User: The target is a cAMP-binding protein from Rhodobacterales.

Target sequence: MAVFFNFKAGQTIYKASTMPDGAYIVHSGEVDLVSPGHMHLTTLHAGEIFGEIGQLLDERRTVNAIARTDCILTHVSSAVLTQKMEKVDPAIKGIIRALATRLTEANSTNEKIWSELQMYKSLT

Starting minibinder: DHPLTEEDARDPEIKAYLEAEPDGRKLLRKMIAGGATLGEFKAIIKAAALNDDTPEEAFESFLEYQKLKAKQ

In silico complex, binder last:
């Protein structure tokens, strides 16, 4: 049975470094993913899933998720995701983990570059 | 995001869904007639797959949710 949540524009869906309670699918509206240092990473639209990386890897949220507009989200529970992952070939799990790790590292690198650019702008 | 049309059957995710589901075209047409967007259709089929629901069940659950929300 699907569970639906509403968020108003500007509401925080979850914060970086918190433990996940599942993942979300955007049913309608838009969601911003924002780095822990407050750099905008991407805007998600209806049909997209998010919050899956930390949940799939049993790790803390890697980014903040914030409603950009009023949103309707579908929640996918931790139990459901765990059950689905238990059925996945271990080699495929390893590939998923590698890709998730690389994405997290790319976001961190981008934030470092962005932070250095902000410092440079403040000197000029 | 845009209003769902029959041409969206070419979208890779929708194409894969239609190939796997014998009655998938019926749901696509139903949601087109209902004014759904491409993103809304994708959200329904994704939610159904993850929750082990049929896409029709997932769509009906969403419609029921909207009815309850509208009464508030």
């Amino acid at each position: 049975m699907a569970v639906f949540f509403n968020f108003k524009a500007g509401q925080t869906i979850y914060k970086a470094s918190t433990m996940p309670d599942g993942a979300y699918i955007v049913h309608s509206g838009e969601v911003d993913l924002v780095s822990p240092g407050h750099m905008h990473l991407t805007t998600l639209h209806a049909g997209e899933i998010f919050g899956e990386i930390g949940q799939l890897l049993d790790e803390r949220r890697t980014v903040n998720a914030i409603a950009r507009t009023d949103c309707i989200l579908t929640h996918v529970s931790s139990a459901v995701l765990t059950q689905k992952m238990e059925k996945v070939d271990p080699a495929i799990k390893g590939i998923i983990r590698a890709l998730a790790t690389r994405l997290t590292e790319a976001n961190s690198t981008n934030e470092k570059i962005w932070s250095e650019l902000q410092m440079y702008k403040s000197l000029t | 995001d845009h209003p769902l049309t029959e041409e969206d059957a070419r979208d890779p995710e929708i194409k894969a869904y239609l190939e796997a589901e014998p009655d998938g075209r019926k749901l696509l047409r139903k949601m087109i007639a209902g004014g759904a967007t491409l993103g809304e259709f994708k959200a329904i089929i994704k939610a159904a797959a993850l929750n082990d629901d049929t896409p029709e069940e997932a769509f009906e659950s969403f419609l029921e949710y909207q009815k309850l929300k509208a009464k508030q």

Expert: All structures and outcomes here come from computation, not measurement.

User: The first trial changes binder Lys46 to Gln in helix 4 and Phe62 to Leu in helix 5. What happens?

Expert: Predicted binding is weaker, so the starting design remains the reference, the best so far. Gln46 keeps the hydrogen bond to the target's Gly47 backbone but loses Ile25. Leu62 still meets target Phe4 and His27 but misses Ile72. Either loss of nonpolar contact could be responsible.

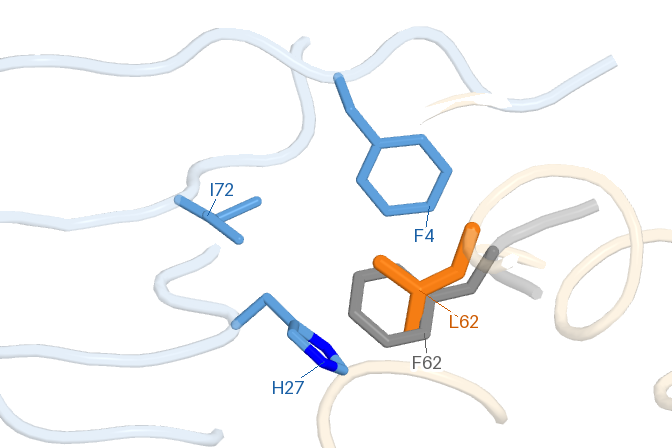
Binder Phe62 to Leu beside target Phe4, His27 and Ile72, with the old side chain gray, the new one orange and target residues blue. Only one of the repeated predictions is pictured each time, with dashes for its possible hydrogen bonds; the text counts only contacts that most of the models share.

User: What about Ile44 to Lys in helix 4, with Asp53 to His in the following loop?

Expert: The calculation strongly disfavors the pair and cannot place the binder reliably. Ile44 rests against target His27, while Asp53 only grazes target Met1 and Ala2. A charge beside His27 may be costly, but neither substitution is isolated.

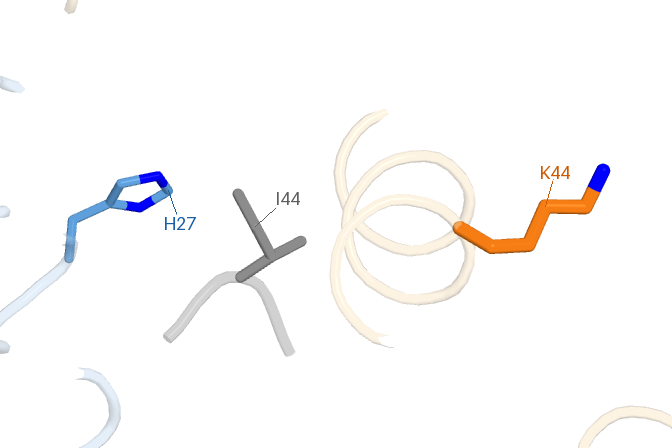
Ile44 to Lys near target His27, with the variant overlaid on the reference pose.

User: And Ile44 to Tyr, with Tyr65 to Leu in helix 5?

Expert: Predicted binding is about the same, and the reference stays. Tyr44 adds target Phe4 to its His27 contact, and Leu65 keeps target Phe4 and Ile72. Binder Phe62 loses its hold on all of these, so gains and losses may cancel.

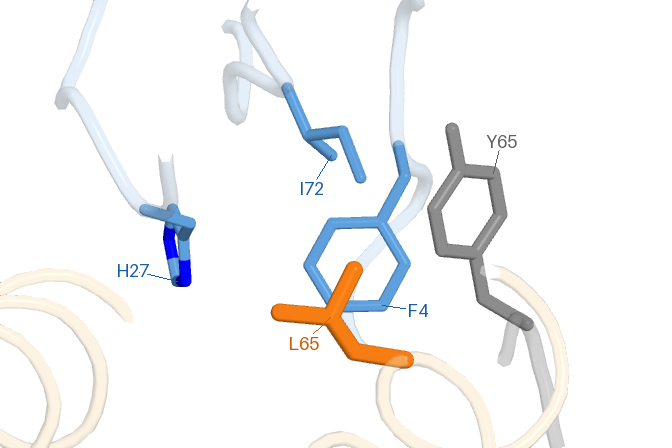
Tyr65 to Leu near target Phe4, His27 and Ile72, with the old binder overlaid on the new pose.

User: How do Leu50 to Phe, in helix 4, and Tyr65 to Phe fare?

Expert: They are predicted to strengthen binding, and this design becomes the reference. Where Leu50 meets only target Val76, Phe50 also reaches Ile49, Val80, Leu81 and Lys84, a largely hydrophobic patch suited to a broad ring. Phe65 keeps target Phe4 and Ile72 and adds Phe5 and Asn6. Either substitution could supply the gain.

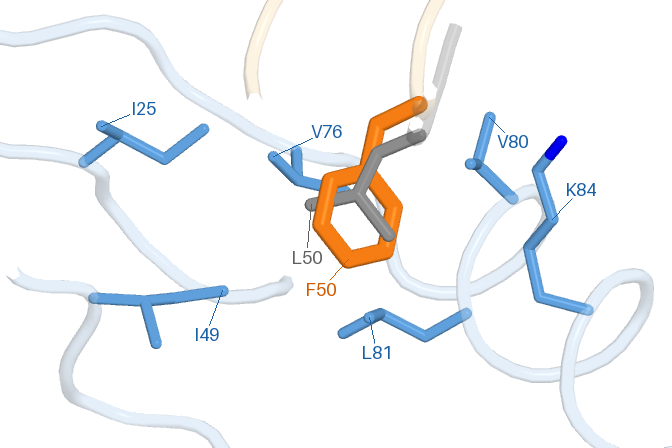
Leu50 to Phe among target Ile25, Ile49, Val76, Val80, Leu81 and Lys84.

User: What of Leu28 to Met in helix 3, with Asn51 to His in helix 4?

Expert: The calculation favors them, and both carry forward. Position 28 has no lasting target contact with either residue. His51 keeps Asn51's contacts with target Met1 and Ala2, adds Val76 and hydrogen-bonds to the His75 backbone. A ring that can both pack and hydrogen-bond is a plausible explanation, though Met28 could contribute indirectly.

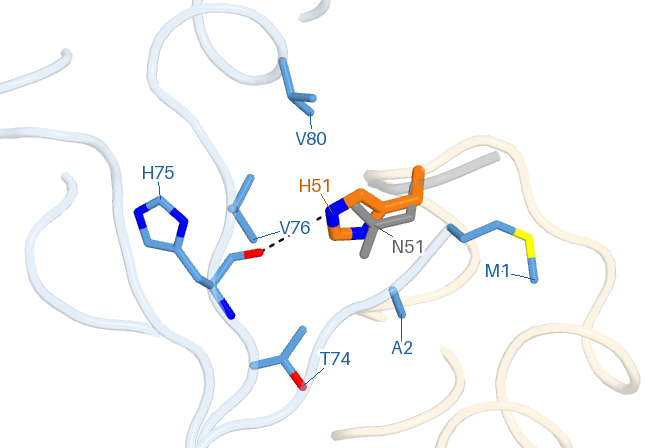
Asn51 to His near target Met1, Ala2, Thr74, His75, Val76 and Val80.

User: What does Ile44 to Ala do alone?

Expert: It is expected to help, and Ala44 joins the reference. Unlike isoleucine, alanine hardly reaches target His27. Meanwhile binder Glu60 gains target Met1, and Ser61 gains Phe4 and a hydrogen bond to the Ala2 backbone, although His51 lets go of Met1 and Ala2. Removing the branched side chain may let helix 5 settle differently.

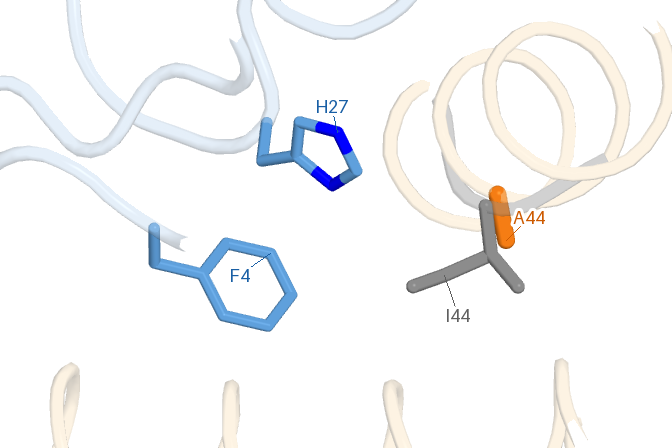
Ile44 to Ala beside target Phe4 and His27.

User: Next is Ala47 to Gly in helix 4, with Phe65 to Ile.

Expert: These are predicted to impair binding. Ala47 brushes target Ile25, His27 and Thr74, and glycine brushes only Ile25. Phe65 now lies against target Phe4, His27, Ser28 and Ile72; isoleucine misses Ser28, and binder Ser61 loses its contacts. Glycine's flexibility and isoleucine's branching can both unsettle helices, so the cause is unclear.

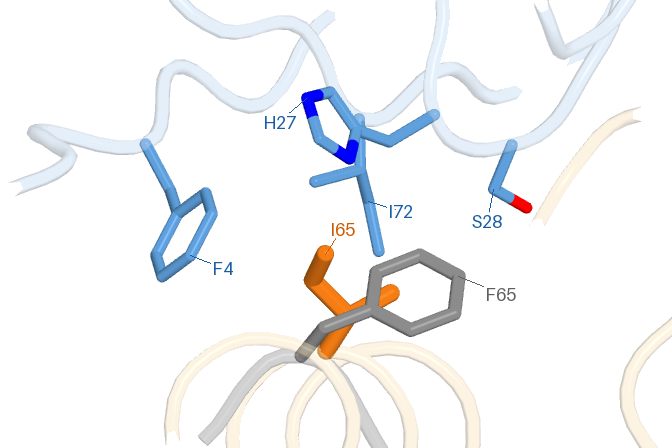
Phe65 to Ile near target Phe4, His27, Ser28 and Ile72.

User: How about Glu21 to Asn in a loop, with Glu40 to Thr in helix 4?

Expert: This pair is expected to hurt. Position 21 makes no sustained target contact, and Glu40 and Thr40 both just skim target His27 and Ala46. Farther away, the salt bridge from binder Asp52 to target Lys84 disappears, a loss the local contacts do not explain.

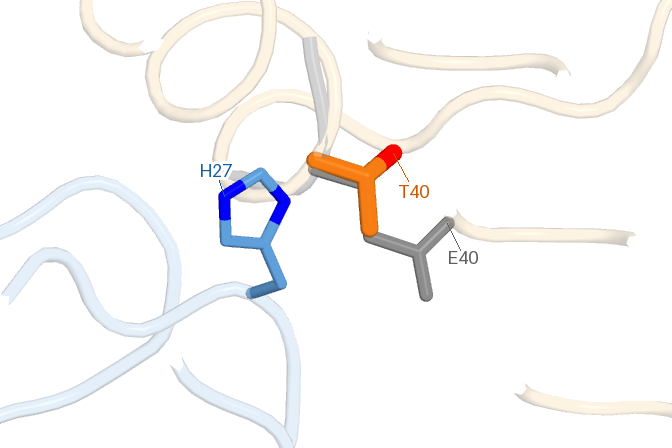
Glu40 to Thr beside target His27.

User: And Asp52 to Asn in the loop after helix 4, with Glu60 to Leu in helix 5?

Expert: The calculation shows no real preference, so neither is kept. Asn52 replaces the salt bridge to target Lys84 with a hydrogen bond, and Leu60 touches target Met1 as glutamate does. In this pairing, a neutral partner for Lys84 seems sufficient.

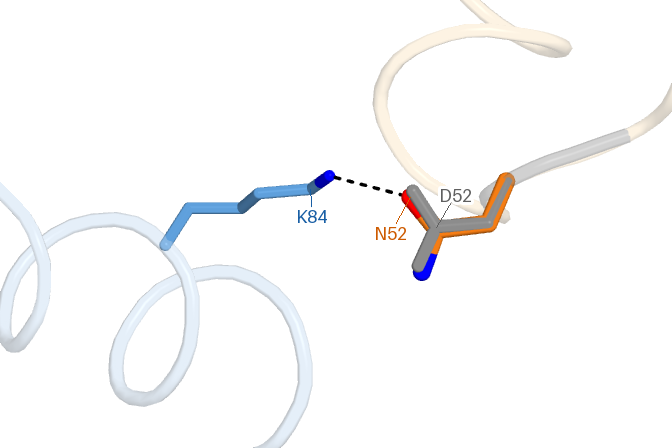
Asp52 to Asn beside target Lys84.

User: What happens with Asp52 to Glu alone?

Expert: Predicted binding is much weaker. The charge is unchanged, yet Glu52 loses target Lys84, and binder Glu60, Ser61 and Glu64 lose contacts near the start of the target chain. The longer side chain may fit poorly in this pose.

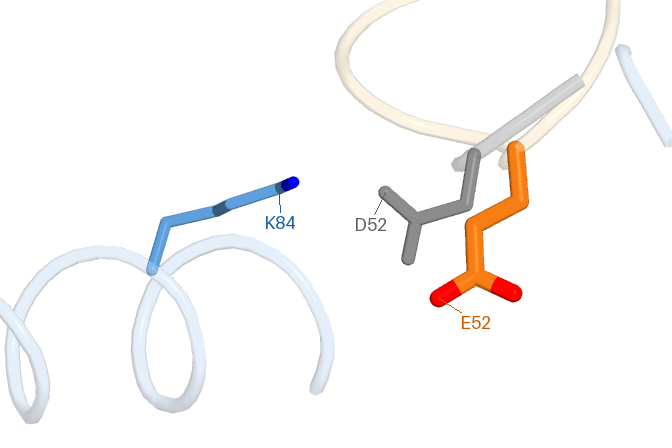
Asp52 to Glu near target Lys84.

User: Suppose Asp52 to Glu comes with Ser61 to Glu in helix 5?

Expert: That is strongly disfavored by the calculation too. Glu52 again fails to hold Lys84. Glu61 lies against target Met1 and Phe4 but lacks serine's hydrogen bond to Ala2. Since Glu52 alone causes a large predicted drop, Glu61's own effect is uncertain.

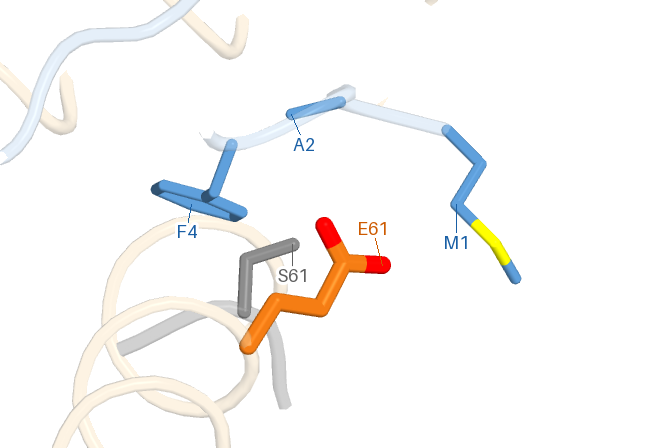
Ser61 to Glu beside target Met1, Ala2 and Phe4.

User: What about Leu68 to Pro in helix 5?

Expert: It is expected to hurt badly. Leu68 sits against target Phe4, whereas proline makes no stable contact, and binder Ser61 and Glu64 lose Phe4 too. Proline cannot donate a backbone hydrogen bond, so it probably distorts the helix presenting these residues.

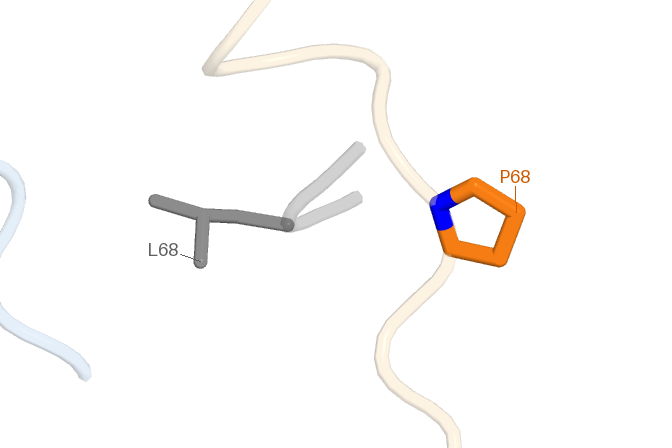
Leu68 to Pro, with the old binder overlaid on the new pose and no target residue near enough to draw.

User: And Glu40 to Asn?

Expert: This is predicted to weaken binding sharply. Locally, only a glancing contact with target Ala46 goes, but the Asp52 salt bridge breaks and binder His51 leaves target Val76. Asparagine and threonine both suit helices less than glutamate does, so Glu40 may help hold helix 4 in shape.

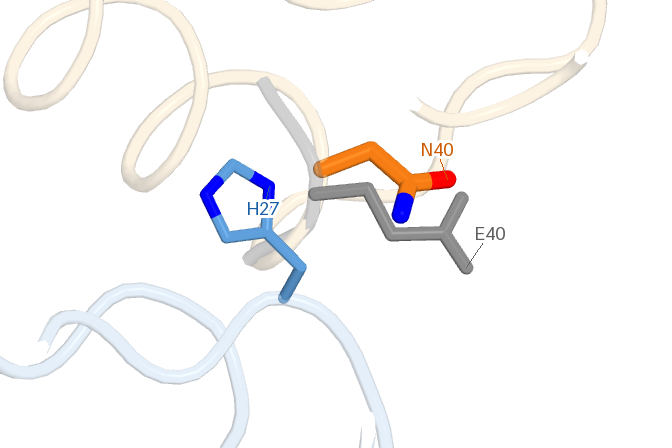
Glu40 to Asn beside target His27.

User: How does Ala44 to Lys with Asp52 to Gln turn out?

Expert: Predicted binding is far weaker, with no dependable bound arrangement. The pair puts a charge where alanine grazes target His27 and removes the acid facing target Lys84. Both Lys44 trials end this way, which casts suspicion on lysine without isolating it.

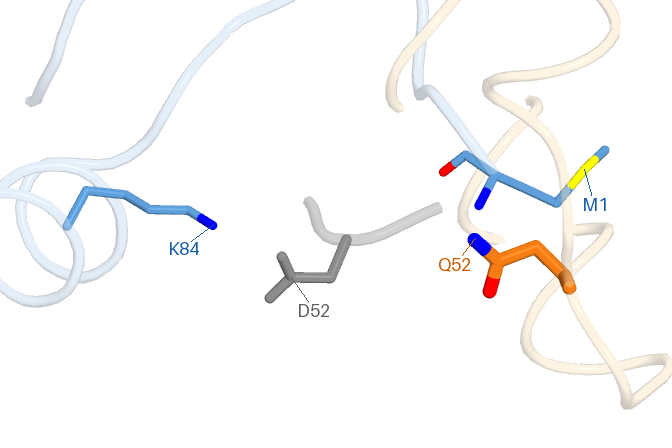
Asp52 to Gln near target Met1 and Lys84, with the variant overlaid on the reference pose.

User: What of Gly39 to Thr in helix 4, with Phe50 to Leu?

Expert: Together they are predicted to impair binding. Thr39 touches target Ala46 but loses glycine's backbone hydrogen bond to target Gly47, perhaps because a side chain holds the backbones apart. Leu50 retains only Val76 from the patch that phenylalanine covers. Either loss could matter.

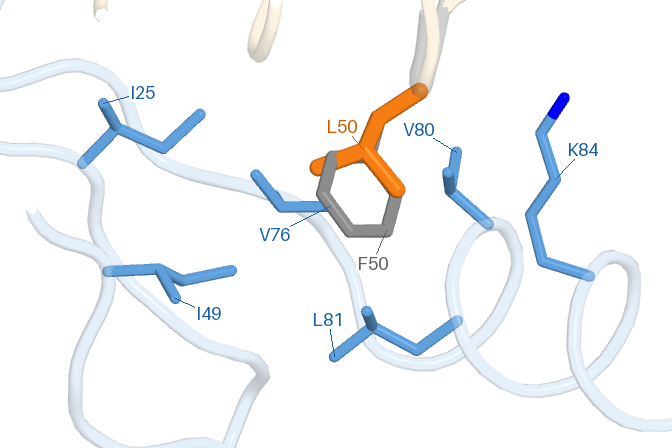
Phe50 to Leu among target Ile25, Ile49, Val76, Val80, Leu81 and Lys84.

User: And Asp52 to Glu with Phe65 to Leu?

Expert: Predicted binding is essentially unchanged, so the reference stands. Here Glu52 does form the salt bridge to target Lys84, so glutamate's fit seems to depend on the rest of the binder. Leu65 keeps target Phe4, His27 and Ile72, while binder Lys69 picks up Ser28.

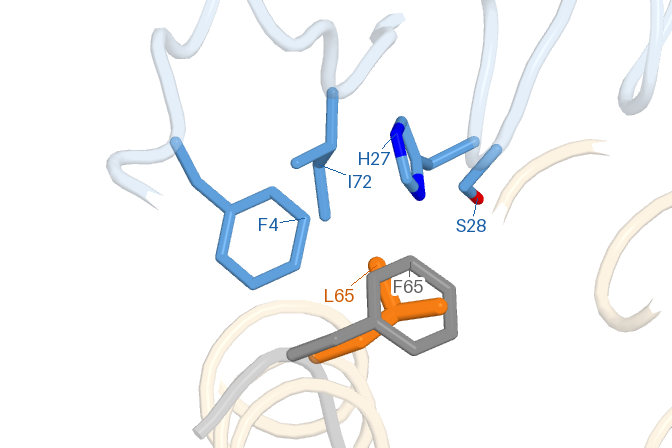
Phe65 to Leu near target Phe4, His27, Ser28 and Ile72.

User: What does Phe65 to Asn do?

Expert: The calculation disfavors it. Asn65 keeps only target Phe4, giving up His27, Ser28 and Ile72. Binder Leu68 and Lys69 gain contacts there, but a small polar side chain apparently cannot replace the ring on this partly hydrophobic surface.

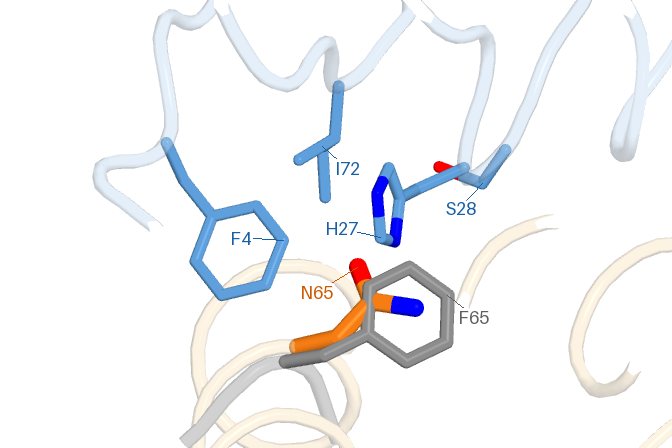
Phe65 to Asn near target Phe4, His27, Ser28 and Ile72.

User: How about Ala44 to Phe with Phe65 to Tyr?

Expert: The pair is expected neither to help nor to hurt, and is not kept. Phe44 presses against target Phe4 and His27, beyond alanine's light touch. Tyr65 keeps phenylalanine's contacts and hydrogen-bonds to the His27 backbone, while binder Ser61 loses Phe4. Position 44 can apparently hold a ring, but added contact need not bring a gain.

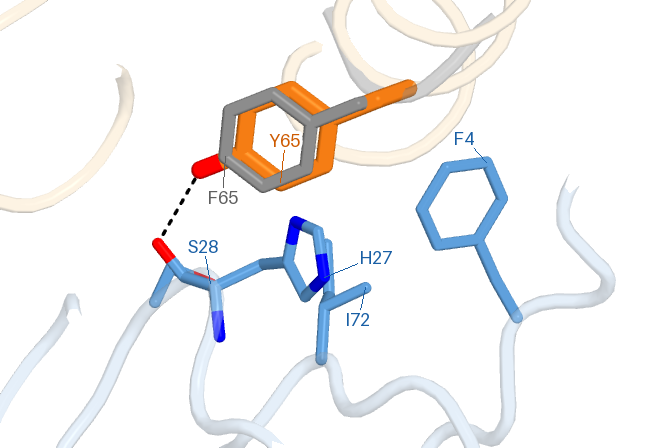
Phe65 to Tyr near target Phe4, His27, Ser28 and Ile72.

User: Which design is best overall?

Expert: The reference carrying Leu28 to Met, Ile44 to Ala, Leu50 to Phe, Asn51 to His and Tyr65 to Phe. Its predicted binding is much stronger than the starting design's, and its interface is modelled with confidence.

Final sequence: DHPLTEEDARDPEIKAYLEAEPDGRKLMRKMIAGGATLGEFKAAIKAAAFHDDTPEEAFESFLEFQKLKAKQ

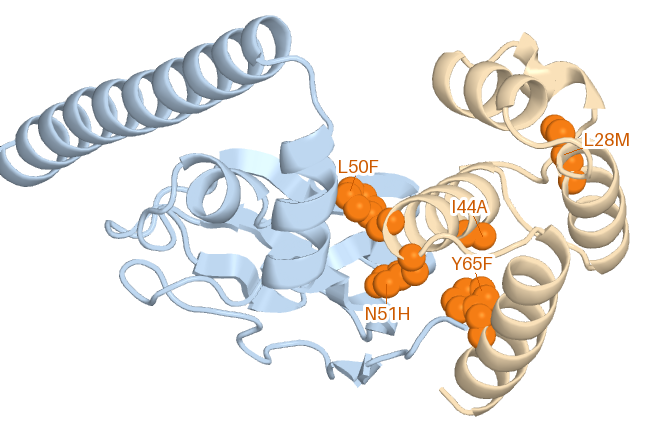
The final complex, with the target pale blue, the binder pale orange and side chains that differ from the start as orange spheres.

User: What does this target want from a binder?

Expert: The predictions favor nonpolar coverage of two surfaces. From helix 4, Phe50 spreads over the target's patch around Val76, Val80 and Leu81, with His51 alongside. From helix 5, Phe65 covers target Phe4, His27 and Ile72, supported by Leu68. Tyrosine and leucine are tolerated at 65 in paired substitutions.

Polar links complete the modelled interface: binder Gly39 and Lys46 bond to the target's Gly47 backbone, Ser61 to the Ala2 backbone, and Asp52 to Lys84. Position 52 seems to need a partner that actually reaches that lysine, with asparagine tolerated in one pairing and glutamate unreliable. At 44, alanine is favored over isoleucine, although aromatic rings can fit.

The predictions argue against proline at 68, asparagine at 65 and replacing Glu40, despite its scant contact. On evidence from pairs alone, they also caution against lysine at 44, threonine at 39, glycine at 47 and shrinking Phe50.